# Nanobody mutations against a GyrI-like domain-containing protein

The target was a GyrI-like domain-containing protein from Eubacteriales: MKLIELPALPIAFLRRTGPYGPENRALVERLKRLARDADLLDAGSVIFCAAWDDPACTPPEACRYDACLVLRLAARLPDTRSGYLPDGRYVCFTVPHTPEALSEIYGTAVRTVGCCGLSADPSRPMLEAYPLSLVQRGRCQFYVPVL

The starting nanobody, numbered sequentially along its chain, was: QVQLQESGGGLVMTGGSLRLSCAVSGRTDSLLLMAWFRQAPGKEREFVSGMILASGRTYSADSVKDRFTISRDKTKNTVYLQMNSLKPEDTAVYYCAALGPASVWGWRQASSVNYWGQGTQVTVSS

Folding the sequences together gives this model.
Amino acid sequence: MKLIELPALPIAFLRRTGPYGPENRALVERLKRLARDADLLDAGSVIFCAAWDDPACTPPEACRYDACLVLRLAARLPDTRSGYLPDGRYVCFTVPHTPEALSEIYGTAVRTVGCCGLSADPSRPMLEAYPLSLVQRGRCQFYVPVL
Amino acid sequence: QVQLQESGGGLVMTGGSLRLSCAVSGRTDSLLLMAWFRQAPGKEREFVSGMILASGRTYSADSVKDRFTISRDKTKNTVYLQMNSLKPEDTAVYYCAALGPASVWGWRQASSVNYWGQGTQVTVSS
Repeated sequence: MKLIELPALPIAFLRRTGPYGPENRALVERLKRLARDADLLDAGSVIFCAAWDDPACTPPEACRYDACLVLRLAARLPDTRSGYLPDGRYVCFTVPHTPEALSEIYGTAVRTVGCCGLSADPSRPMLEAYPLSLVQRGRCQFYVPVL
Repeated sequence: QVQLQESGGGLVMTGGSLRLSCAVSGRTDSLLLMAWFRQAPGKEREFVSGMILASGRTYSADSVKDRFTISRDKTKNTVYLQMNSLKPEDTAVYYCAALGPASVWGWRQASSVNYWGQGTQVTVSS
């Protein structure tokens, strides 16, 4: 696990509201298709997924999940919303790219950062990232916002 | 390809001011962030100040945040570093840097920079 600082990232995004699960993958694939059709998806592109709600405390039908393309200068993606991912400190976990590993890290990550003397920031979303080089090795990234 | 050309360096007395310029050309549509780094003799390059190009949001290293300001002229495709209240420890080669989205995880680290300028010397004398 690794402490990093991110700047406020300009994004184009799609949101769904509902239980976290397979429909979140469909949202990401829809974002990728829009980006590809606009010629904005290449090897330098970055997609984050933002989970804004804690399923233990939020009714499943109200949980918000964003599929986010980090915008470059002069880029605009049709049929998406514009916004920013919050800047600040995050703890990055690299985990197996499996539903089971993601479910486990969502359930344990806040306690893990607390054991290291850090406090999760509930005002910012948990993030997922799928860099191509990691996905090819069966891995992905999970981010806990910290104070 | 992105090309970066710094200018504005020179010799200045302690307490003085300089403004560095970085002319940006080429495929600038691929960029997320522009930054200034500096390298003092015998030291590694270190982050000074950076800007998210789409929003104009800026960030500065703690050692300079009340004295140095990064800014941008969109019409001239130029990024500036205004350096005020200069100190001898600010003596360094200053580099313009450009980063795309894939470098976001290490944006304060020289190893993550995609494009460098040639550097411009700033010397602060007592």

All structures and binding outcomes here were computed from modelled interfaces, and none was measured.

## R108E

Variant R108E behaved in the prediction as a severely compromised binder. In the parent, the best design so far, R108 of CDR3 formed a salt bridge with target E5. With glutamate there, the nanobody could not be placed reliably on the target, probably because an attractive charge pair had become a repulsive one.

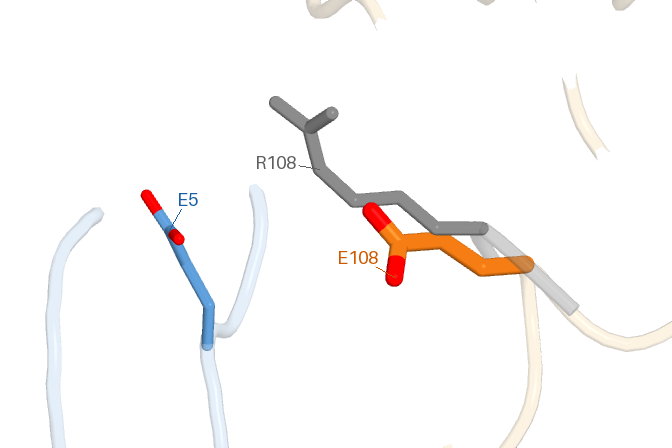
R108E beside target E5, with the old side chain in gray, the new one in orange and the target in blue. Dashes in these pictures mark polar contacts in a single prediction; the text follows the consensus of the predictions, so the two can differ.

## Y59I and W105I

With Y59I and W105I, the binder's predicted affinity fell. In CDR2, I59 still touched target P7 but lacked the tyrosine's hydrogen bonds to D87 and the A8 backbone. Binder R57 also traded its salt bridge with target D87 for contact with Y84. In CDR3, W105 had lain against target V46, F48 and Y143, hydrogen-bonding to the last, whereas I105 met I4 and C92. Either mutation could have caused the decline.

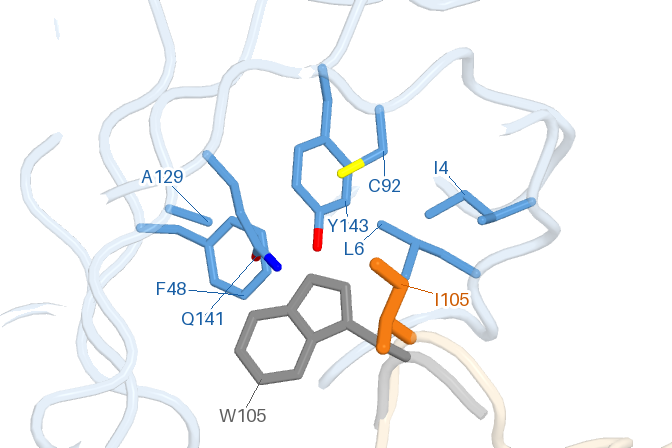
W105I among target I4, L6, F48, C92 and Y143.

## A102G

Predicted binding with A102G worsened. The CDR3 alanine had rested against target G44, while glycine only grazed G44 and V46. Binder W105 picked up target P131, but the nanobody's framework R72 lost target L73. Removing the methyl group plausibly loosened the fit and made the loop more flexible.

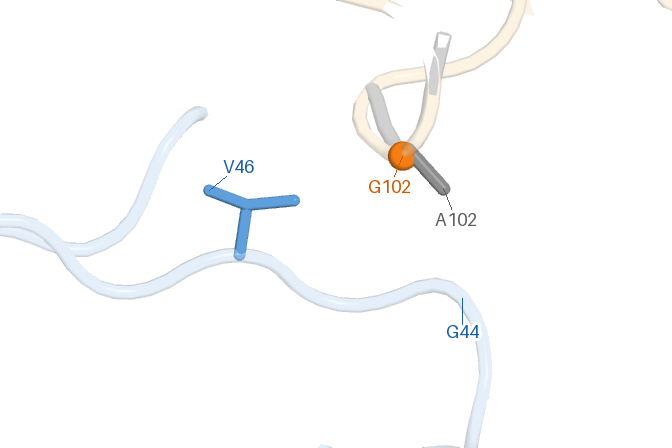
A102G next to target G44 and V46.

## R108K and Q109E

The modelled interaction of the R108K and Q109E candidate gained strength over the parent, and both mutations were carried forward. Lysine preserved the positive charge and the salt bridge to target E5. Neither glutamine nor glutamate at the next CDR3 position made a lasting target contact, so the contacts did not explain the gain or show which mutation supplied it.

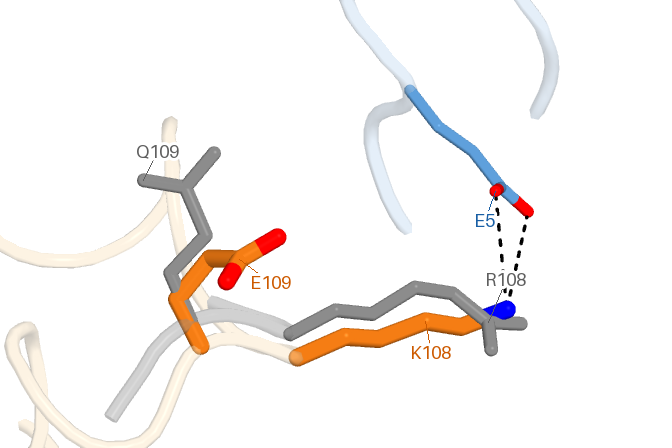
R108K and Q109E with target E5.

## W107F

The W107F candidate showed reduced predicted binding. W107 in CDR3 had leaned on target P7 and hydrogen-bonded to the E5 backbone. Phenylalanine lay along target E5, L6 and P7, and binder W105 added target P131, but the hydrogen bond was gone. A phenyl ring lacks the indole NH, and the extra packing apparently could not make up for it.

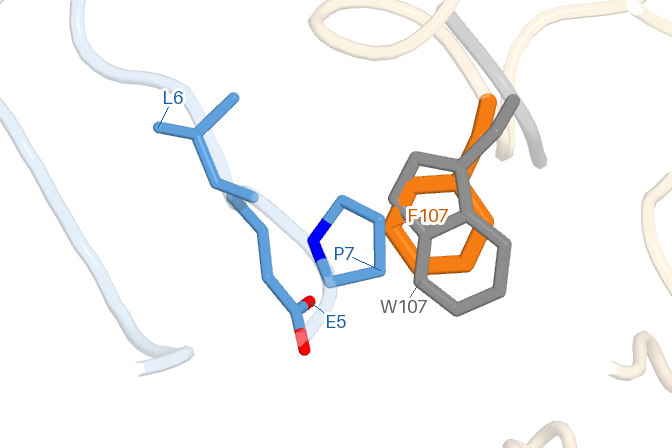
W107F alongside target E5, L6 and P7.

## L33P and K108Q

The candidate carrying L33P and K108Q was predicted to be a much poorer binder, and no trustworthy complex emerged. Glutamine removed the charge that binder K108 had paired with target E5. L33 in CDR1 had no persistent target contact, but proline could have distorted the backbone there. The failure resembled that of R108E, although here the charge could not be blamed alone.

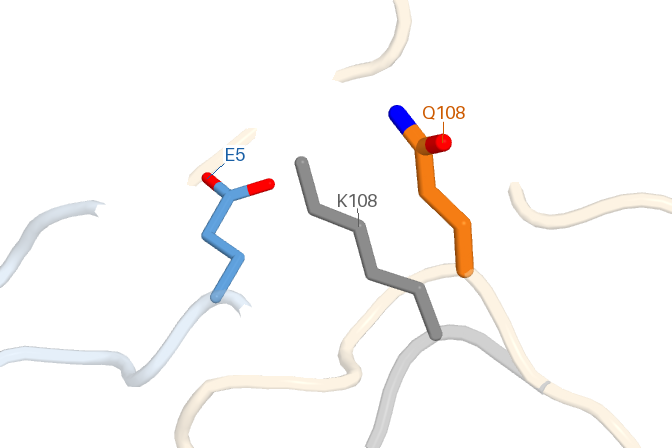
K108Q near target E5, with the candidate laid onto the parent's pose.

## L31Y and A102S

L31Y and A102S together lowered the computed affinity. Residue 31 in CDR1 kept its hydrogen bond to target L73, which ran between backbones, and S102 still touched target G44. The losses lay elsewhere: binder L32 left target P10 and V70, and framework R72 left target L73. One or both larger side chains may have shifted that edge of the interface.

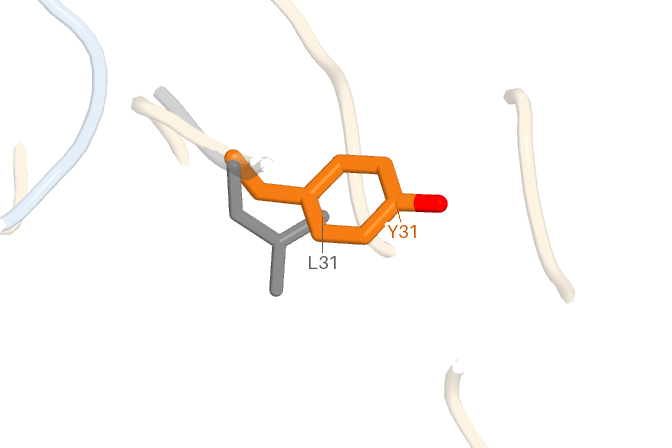
L31Y, with no target residue near enough to be drawn.

## L32F

Predicted binding with L32F improved, and this candidate became the parent. The CDR1 leucine had contacted target P10 and V70. Phenylalanine kept both and extended to P7 and L9. These target residues are all nonpolar, so the larger ring probably helped by covering more of a hydrophobic patch.

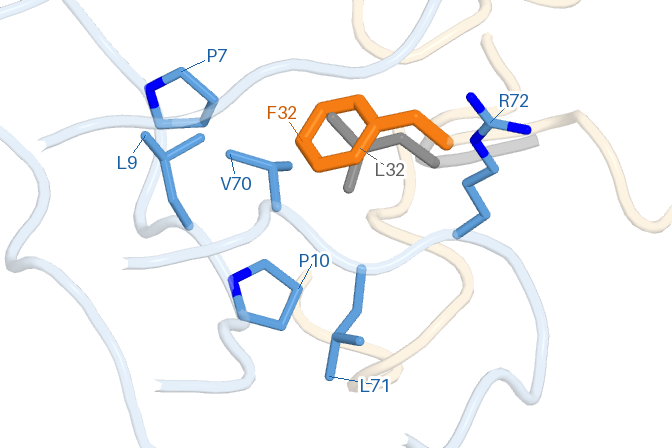
L32F against target P7, L9, P10 and V70.

## S55I and W105S

The modelled interaction of the S55I and W105S candidate kept roughly the strength of the parent, which stayed in place. In CDR2, residue 55 moved from target Y84 to P10. S105 gave up the tryptophan's packing and hydrogen bond, merely brushing target I4, E5, L6 and Y143. Meanwhile, binder V104 reached target F48 and binder P101 reached target V70. These contacts, or the new isoleucine, may have offset the missing ring.

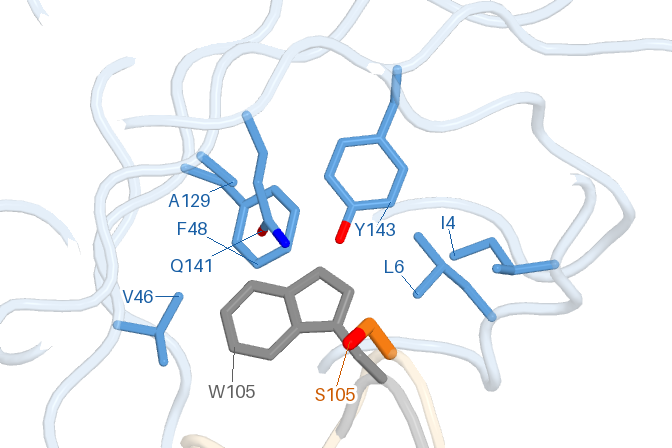
W105S among target I4, L6, V46, F48 and Y143.

## I52F and P101Y

The I52F and P101Y candidate showed sharply reduced predicted binding and had no dependable docked arrangement. In the parent, I52 of CDR2 sat against target P7 and P10, and P101 of CDR3 against target V46 and R72. Aromatic rings may have been too bulky at either site, or CDR3 may have needed the proline's rigidity.

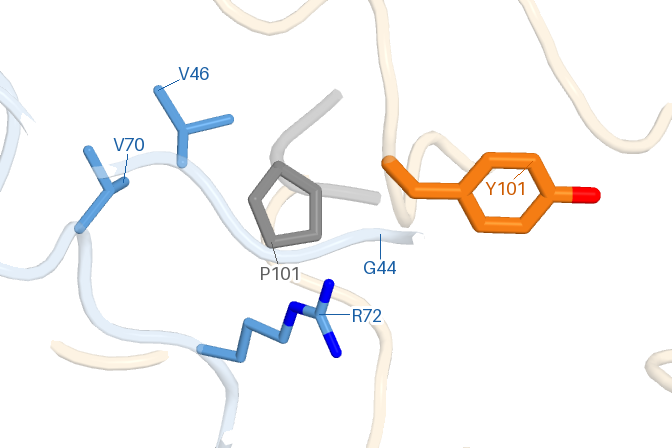
P101Y with target G44, V46, V70 and R72.

## A102D and W107Y

The variant with A102D and W107Y behaved as a weaker binder in the model. By now the parent's A102 both touched target G44 and shared a backbone hydrogen bond with it, whereas aspartate only skimmed that region. Y107 retained target P7 but missed the E5 backbone, suggesting that its hydroxyl could not stand in for the indole NH. Binder F32 also lost target P7, while binder W105 gained target P131. Either mutation could have been costly.

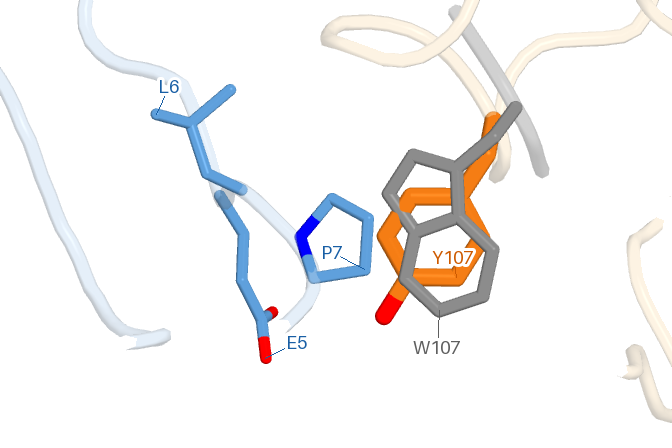
W107Y beside target E5, L6 and P7.

## W107K

When the binder was modified by W107K, its predicted affinity fell steeply, and its position on the target became uncertain. Although the acidic target E5 was nearby, the tryptophan had bonded to its backbone and rested on P7. A flexible, charged lysine presumably reproduced neither interaction, whereas phenylalanine had at least offered a ring.

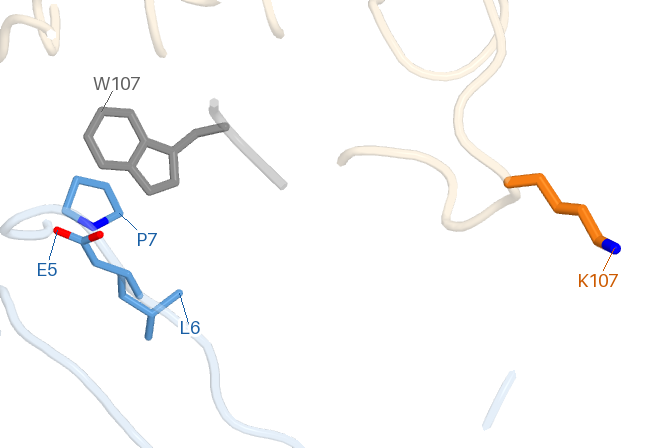
W107K near target E5, L6 and P7, with the candidate superposed on the parent's pose.

## V104Y and W105Y

Predicted binding with V104Y and W105Y improved, and both passed into the parent. V104 in CDR3 had touched only target L9. Y104 reached target L6, L9, V46, F48 and Y143 and hydrogen-bonded to Q141 and Y143, taking over the site W105 had occupied. Y105 settled against target I4 and C92, while binder F32 lost target P7.

Tyrosine at 104 seemed well matched to a hydrophobic site with polar partners for its hydroxyl. Neither mutation was tried alone, however, so the gain belonged to the pair.

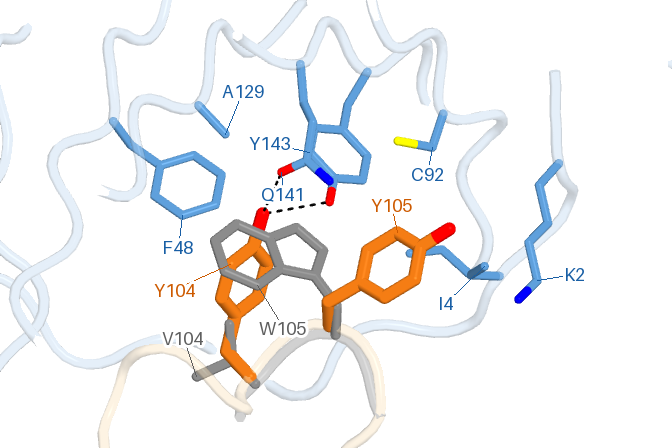
V104Y and W105Y among target I4, F48, C92, Q141 and Y143.

## L53P and Y59R

The computed interaction of the L53P and Y59R candidate lost much strength against the parent. P53 still met target L73. R59 formed a salt bridge with target D87 but surrendered the tyrosine's hydrogen bonds and its contact with P7. Binder R57 gained target Y84, while in CDR3, A102 lost target G44 and Y105 lost target I4. The CDR2 mutations thus appeared to unsettle a second loop, which the new salt bridge did not redeem.

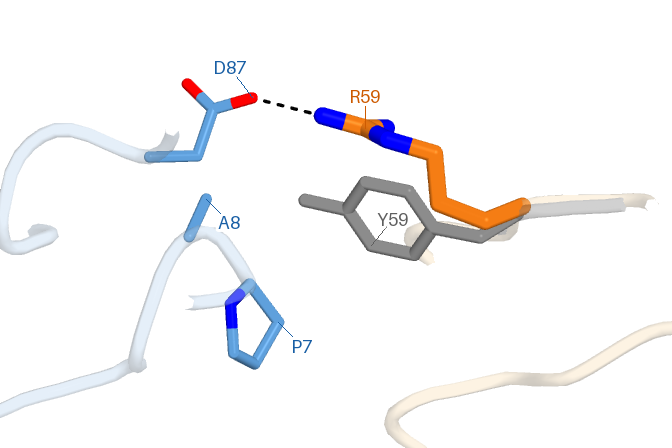
Y59R with target P7, A8 and D87.

## P101K

The P101K candidate showed greatly reduced predicted binding. Proline had rested against target R72, but lysine lay against target W52, with the nanobody in a different pose. As with the candidate containing P101Y, losing the proline may have freed CDR3 from a shape suited to the original site.

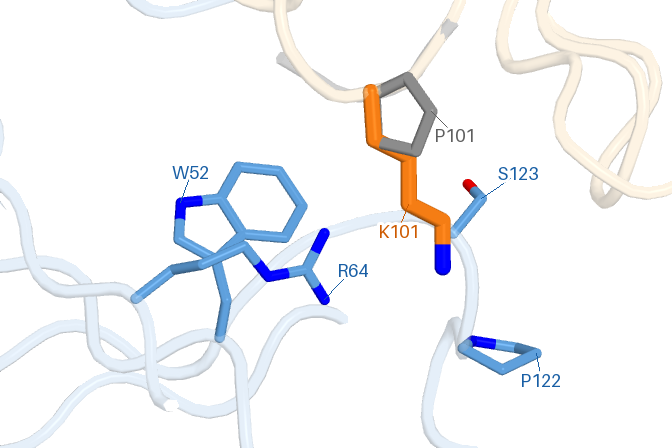
P101K near target W52, R64, P122 and S123, with the parent laid onto the new pose.

## L32F, V104Y, W105Y, R108K and Q109E together

The best design overall carried these mutations and had the sequence: QVQLQESGGGLVMTGGSLRLSCAVSGRTDSLFLMAWFRQAPGKEREFVSGMILASGRTYSADSVKDRFTISRDKTKNTVYLQMNSLKPEDTAVYYCAALGPASYYGWKEASSVNYWGQGTQVTVSS

It was predicted to bind far better than the starting nanobody, and its interface was modelled with confidence.

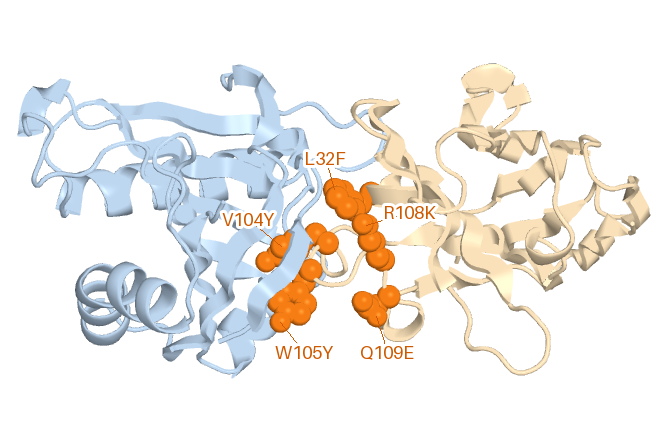
The final complex, with the target in pale blue, the binder in pale orange and the side chains that differ from the start as orange spheres.

## What this target wanted from a binder

The predictions favored aromatic side chains over the target's hydrophobic surface. Phenylalanine at binder position 32 covered target L9, P10 and V70. Of the paired tyrosines, Y104 filled the site around target V46, F48 and Y143, and Y105 covered target I4 and C92. Beside target E5, the preference was for tryptophan at 107, supplying both a ring and a hydrogen bond to the backbone, and a positive charge at 108, best as lysine accompanied by E109.

The predictions also favored keeping the binder's proline at 101, a small alanine at 102 against target G44 and, on evidence from paired mutations only, tyrosine at 59 to bridge target A8 and D87. They argued against reversing or removing the charge at 108, replacing W107, or putting glycine at 102. Less certainly, they disfavored polar residues at 102, added bulk at 31 or 52, and new prolines at 33 or 53.